# A nanobody against a Myb/SANT-like domain

A phenylalanine, preceded by two nearby lysines, marks a largely helical site on a Myb/SANT-like domain-containing protein from Aphanomyces astaci. The binder is a nanobody that meets this site with all three CDR loops. The structures and binding outcomes described here are computational estimates, and none has been measured.

Target sequence: MVLDAATPKAKAGKRKEKKASSETKRSVRWCDESVATLFRLRYDSHLAKRFESKNNAEKKTAYVMLAAELSVAMESDYSVAQVQDKVRKFDFVV

Starting nanobody: EVQVVESGGGLVQPGGSLRLSCAASGFSSSSSIDIIGWYRQAPGNQHERVAIITLAGYAIYPDSVKGRFTISRDNAKNTGYLQMNSLKSEDTAVYYCATLIRDSRGDDYPYWGQGTQVTVSS

Predicted starting complex, target first:
């Protein structure tokens, strides 16, 4: 008889909390086409005006929209974080 | 060591032309230059982006230079160019080439040159 059975029976609920850390999932890799599409959307699309805002909340919203439109265009899930990181590295000014 | 070097600046009269070059070197052949861009700064002003070009060849300009400036790149030479026509006094600035270089792991690194002076004056 494998004795270890005592308490494990009530553990089902724990699985639901562990998910949060999974947000560190692998970022989709950048390729020539996704980079070109990213910068076209950032600077040469209807989104460009949103980045002119001096309001930080509006700029954050613009990055959310940029990641979403890029993800649709590329049929792949580009995160807001990786999109913001790529654009800001090029915006080295201030 | 990666280097980005601008050249082609100088003194020119209004209405004149200049061609700037941006040569990038010192990185692995497995890297790619995702973006070449030109920025300018006049004394007392913030940097202004005046052109960018993607690896695929998309060029983007602000209204202040659209129709007068043309950015291009020669990927085999890792070199970017800015043809500036119909120059005006307000184009007087130090012009910087900026690059975003993606290595074989997909990591990005920005590199800038030291700048080249363009002066448009009678």

At the start, binder Ile35, Ile52 and Leu100 surround that phenylalanine, target Phe90, while binder Asp34 and Asp108 form salt bridges with target Lys86. Each design is compared with the parent sequence, meaning the best one so far.

## CDR3 and the lysine patch

Arg105→Ser in CDR3 leaves predicted affinity about the same. Neither side chain holds a lasting contact with the target. The nanobody shifts and its Tyr39 gains a hydrogen bond to the backbone of target Phe90, but with no net benefit the substitution is set aside.

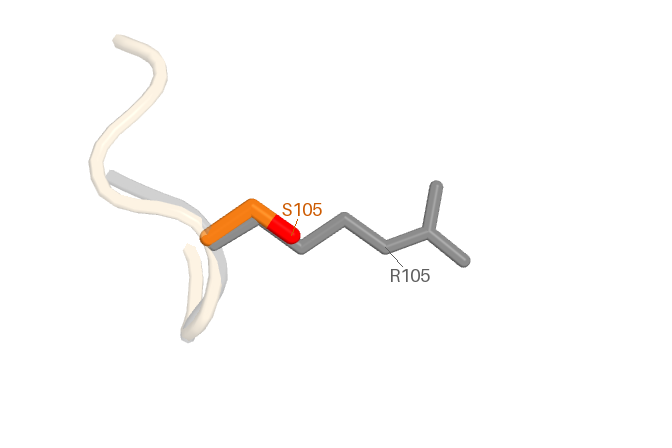
Arg105→Ser, with the old side chain gray and the new one orange; target residues, blue in other close-ups, are too distant to appear. Throughout, dashed lines are the polar contacts of just the one model drawn; some don't hold up in repeat predictions, and the text doesn't count them.

With Gly106→Leu, the modelled interaction gets weaker. The glycine has no stable partner on the target, and the leucine variant cannot be placed reliably, so contacts do not explain the loss. Glycine, which stays, may allow a bend in CDR3 that leucine resists.

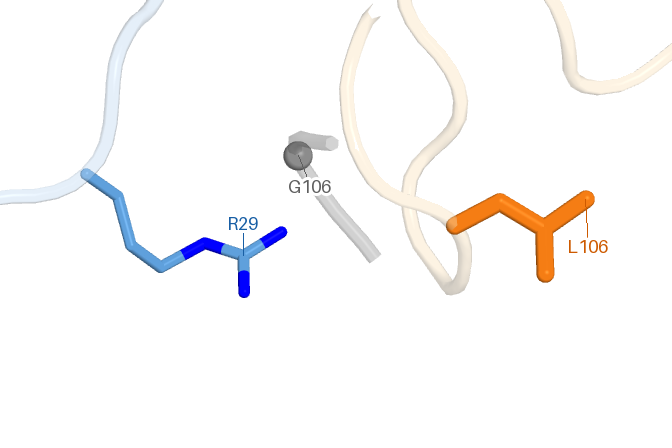
Gly106→Leu, shown with target Arg29.

Asp34→Tyr in CDR1 is expected to reduce affinity and is not kept. The aspartate rests against target Val35 and pairs with Lys86, whereas the tyrosine variant has no well-defined binding position. Lost charge, added bulk or both could be responsible.

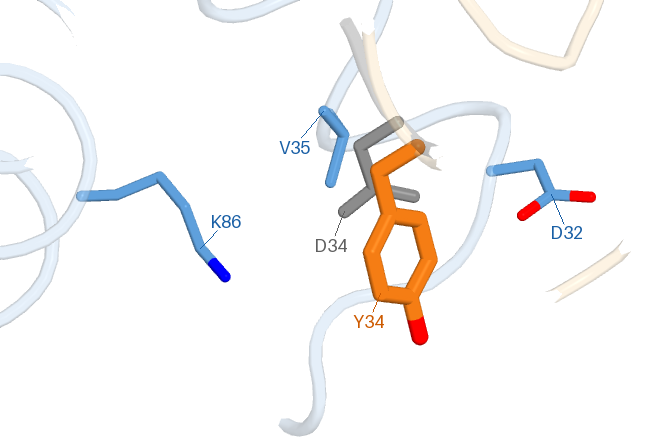
Asp34→Tyr beside target Asp32, Val35 and Lys86.

Leu100→Asp in CDR3 makes little predicted difference. Leucine lies against target Lys89 and Phe90; aspartate still touches Phe90 and forms salt bridges with Lys86 and Lys89. The binder moves, gaining contacts with target Val35 and the Phe90 backbone while its Ile60 leaves target Asp44. The new ion pairs may only repay the cost of stripping water from a carboxylate. Leucine is retained.

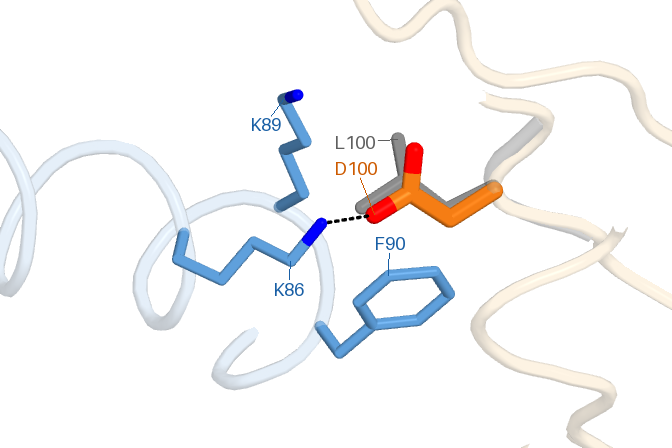
Leu100→Asp among target Lys86, Lys89 and Phe90.

The modelled interaction holds steady with Pro110→Asp in CDR3. Proline grazes target Lys89, while aspartate, in a shifted complex, meets Phe92. Binder Arg102 gains contact with target Trp30 and binder Asp108 pairs with target Lys89, but binder Ile60 parts from target Asp44. These changes appear to balance, and the parent sequence stands.

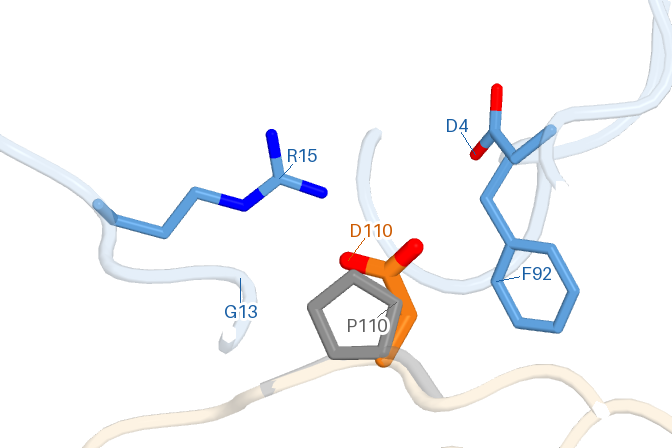
Pro110→Asp with target Asp4, Gly13, Arg15 and Phe92.

## CDR1, from rim to center

Ser32→Tyr brings a large predicted gain and enters the parent sequence. Neither residue touches the target consistently, so the effect seems indirect. The nanobody repositions, and its Arg102 now lies against target Trp30 and hydrogen-bonds to that residue's backbone. The same contacts appear with Pro110→Asp without benefit, however, so they are an incomplete explanation. The tyrosine may also help shape CDR1.

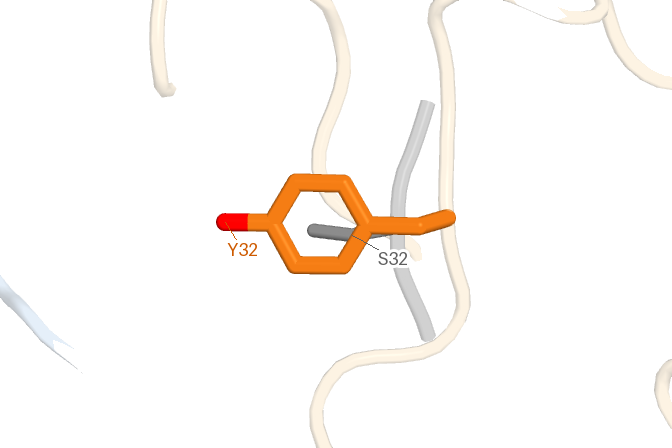
Ser32→Tyr, with no target residue near enough to be shown.

Ile35→Phe makes the modelled interaction much weaker. In the new parent sequence, isoleucine fits against target Val35, Phe39 and Phe90; with phenylalanine, no dependable arrangement of the complex emerges. Both side chains are hydrophobic, which suggests that the rigid ring is too large or poorly shaped for this space. Isoleucine stays.

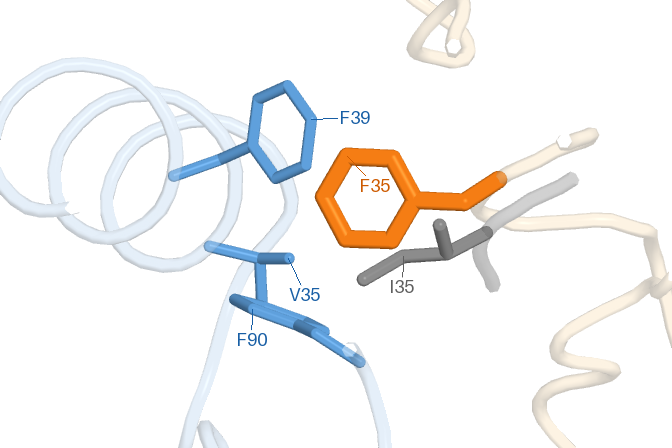
Ile35→Phe facing target Val35, Phe39 and Phe90.

## The helix from Asp32 and its flanking loops

A predicted loss follows Tyr58→Phe in CDR2. Either ring lies along target Arg40, but only tyrosine can hydrogen-bond to target Asp44. The binder also shifts, drawing its Ala56 away from target Asp32. The hydroxyl probably helps anchor this edge of the interface, and tyrosine is kept.

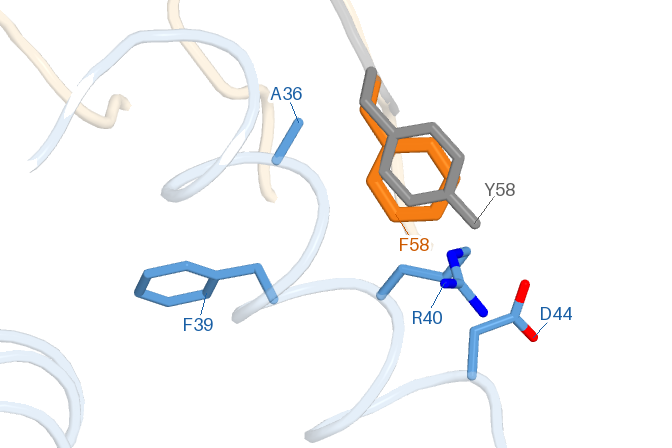
Tyr58→Phe near target Ala36, Phe39, Arg40 and Asp44.

Arg102→Leu in CDR3 is expected to reduce affinity sharply and is dropped. Although arginine sits near the like charge of target Lys86, it offers target Trp30 both a packing surface and a hydrogen bond to the backbone. A leucine side chain cannot donate that bond, and the variant's placement is uncertain. Arginine's reach and polarity apparently outweigh any repulsion.

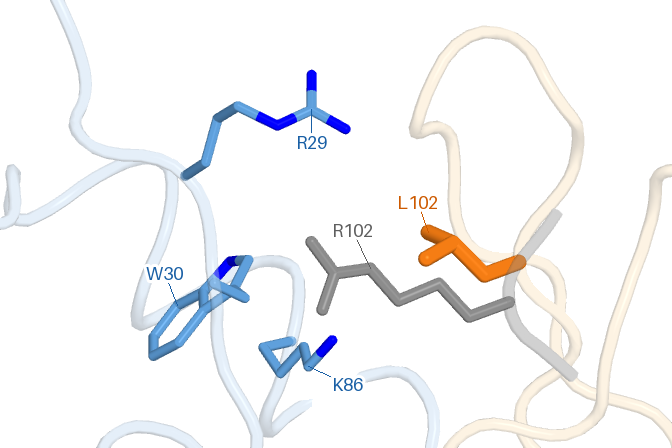
Arg102→Leu with target Arg29, Trp30 and Lys86.

The modelled interaction gets stronger with Ala56→Asn in CDR2, which is carried forward. Both residues touch target Asp32, and as the complex adjusts, binder Leu100 loses contact with target Lys86. An amide may suit an acidic neighbor better than a methyl group does, but no new hydrogen bond appears, so the cause remains open.

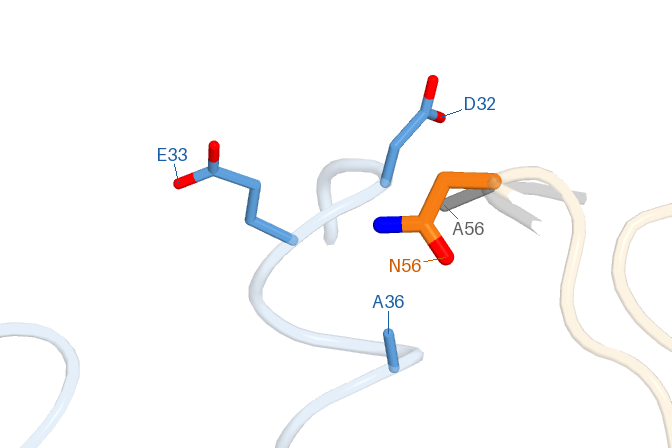
Ala56→Asn beside target Asp32, Glu33 and Ala36.

## Around Phe90 and Lys86

Ala98→Gln, at the base of CDR3, is expected to enhance affinity and joins the parent sequence. Alanine scarcely reaches target Phe90, whereas glutamine rests against it and hydrogen-bonds to its backbone. Binder His47, in the framework, also gains contact with target Val93. The longer side chain plausibly fills a gap while satisfying a polar backbone group at the end of the target helix.

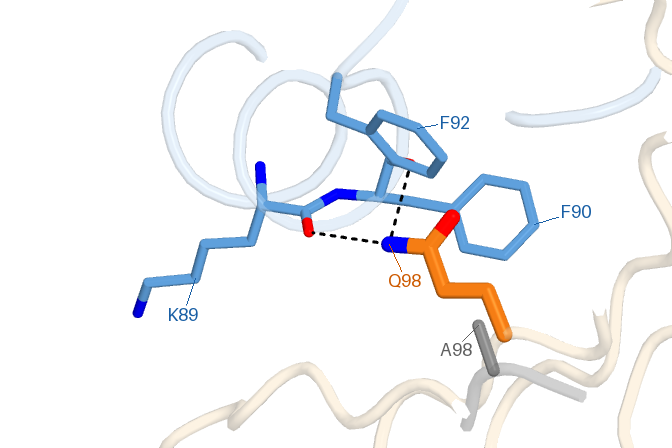
Ala98→Gln with target Lys89, Phe90 and Phe92.

Predicted affinity is essentially unchanged by Asp34→Glu, so aspartate remains. Glutamate preserves the salt bridge to target Lys86 but gives up contact with Val35. Binder Asn56 and Leu100 also separate from target Asp32 and Phe90, respectively. Set beside the tyrosine design, this suggests that negative charge matters more here than exact length.

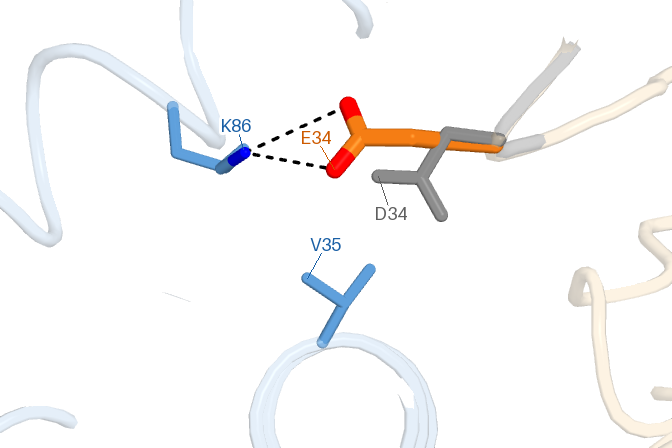
Asp34→Glu next to target Val35 and Lys86.

Ile52→Phe in CDR2 produces a large predicted loss and is discarded. Old and new side chains both touch target Phe39, Tyr43 and Phe90, although binder Ile60 loses its contact with Phe39. That modest difference hardly explains so large an effect. As at binder position 35, a ring may crowd an aromatic surface that a branched aliphatic chain fits comfortably.

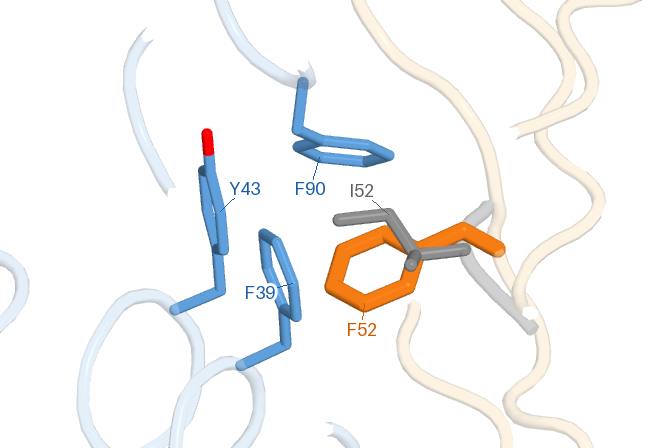
Ile52→Phe against target Phe39, Tyr43 and Phe90.

With Gly37→Tyr, at the end of CDR1, the modelled interaction gets far weaker, and glycine is retained. Glycine only brushes target Phe90, while tyrosine presses against it and bonds to its backbone. The nanobody shifts, however, and its Gln98 no longer packs against Phe90. The new contacts seem to come at the expense of the existing fit.

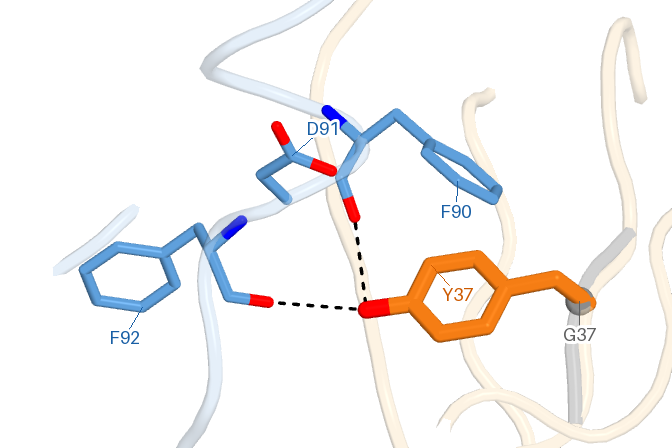
Gly37→Tyr near target Phe90, Asp91 and Phe92.

Asp108→Gln in CDR3 is expected to reduce affinity greatly and is not adopted. The backbone hydrogen bond with target Lys89 survives, but the salt bridge to Lys86 gives way to an ordinary hydrogen bond and packing. Binder Asp34 loses its own bridge to that lysine and sits near the like charge of target Asp32. Binder Asn56 and Ile60 lose contacts too, and a new hydrogen bond from binder Tyr32 to target Asp32 does not compensate. The charge at position 108 probably organizes a wider network.

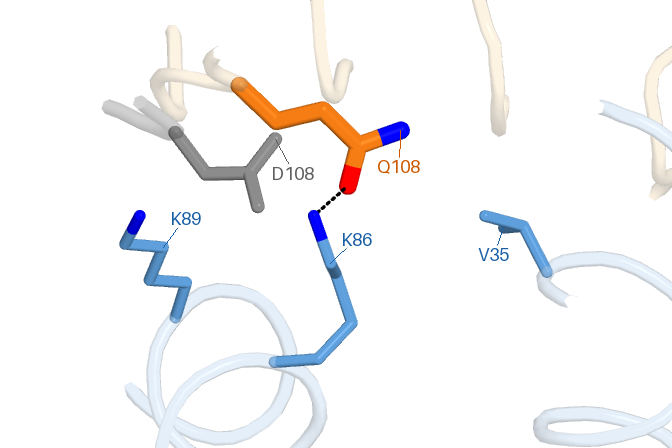
Asp108→Gln with target Val35, Lys86 and Lys89.

Gly37→Arg gives a large predicted loss, leaving the parent sequence as it is. Where glycine hardly meets the target, arginine touches Phe90 and hydrogen-bonds to the backbones of Phe90 and Phe92. These contacts do not account for the result. Since tyrosine also fares badly, limited room is the likeliest shared cause, perhaps compounded here by burying a charge.

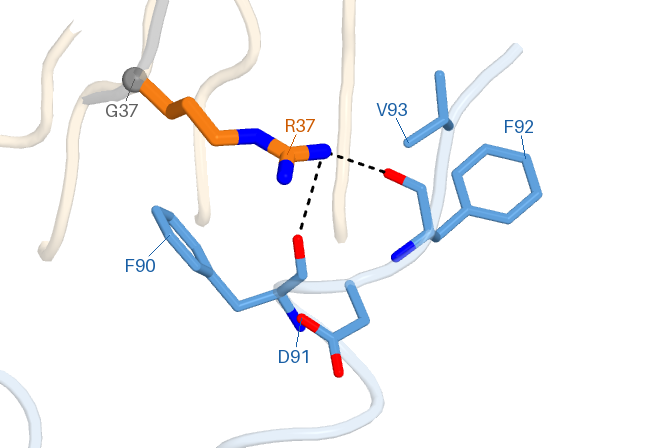
Gly37→Arg alongside target Phe90, Asp91, Phe92 and Val93.

## The interface as a whole

The best design carries Ser32→Tyr, Ala56→Asn and Ala98→Gln, and its modelled interaction is much stronger than that of the starting nanobody.

Final nanobody: EVQVVESGGGLVQPGGSLRLSCAASGFSSSSYIDIIGWYRQAPGNQHERVAIITLNGYAIYPDSVKGRFTISRDNAKNTGYLQMNSLKSEDTAVYYCQTLIRDSRGDDYPYWGQGTQVTVSS

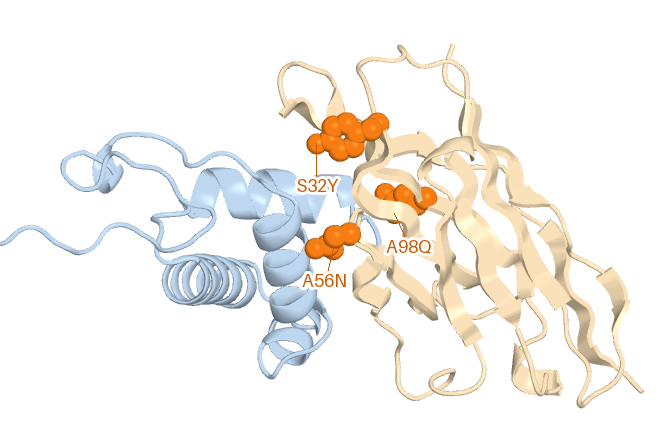
The final complex, with the target pale blue, the binder pale orange and the substituted Tyr32, Asn56 and Gln98 side chains as orange spheres.

The predictions favor a binder that covers target Phe39 and Phe90 with branched aliphatic side chains at positions 35 and 52, and reaches the Phe90 backbone with glutamine at 98. Target Lys86 calls for acidic partners: aspartate or glutamate at binder position 34, and aspartate at 108. Around the edge, the models prefer binder Tyr58 for target Asp44, Arg102 for target Trp30 and Asn56 beside target Asp32, together with tyrosine at binder position 32, which seems to act indirectly.

Binder positions 100, 105 and 110 tolerate the polar replacements tried. The predictions argue against phenylalanine at 35 or 52, bulky replacements for Gly37 or Gly106, neutralizing the partners of target Lys86, and removing the hydrogen-bonding groups at 58 or 102. At this site, they reward added contacts only when the surrounding fit is preserved.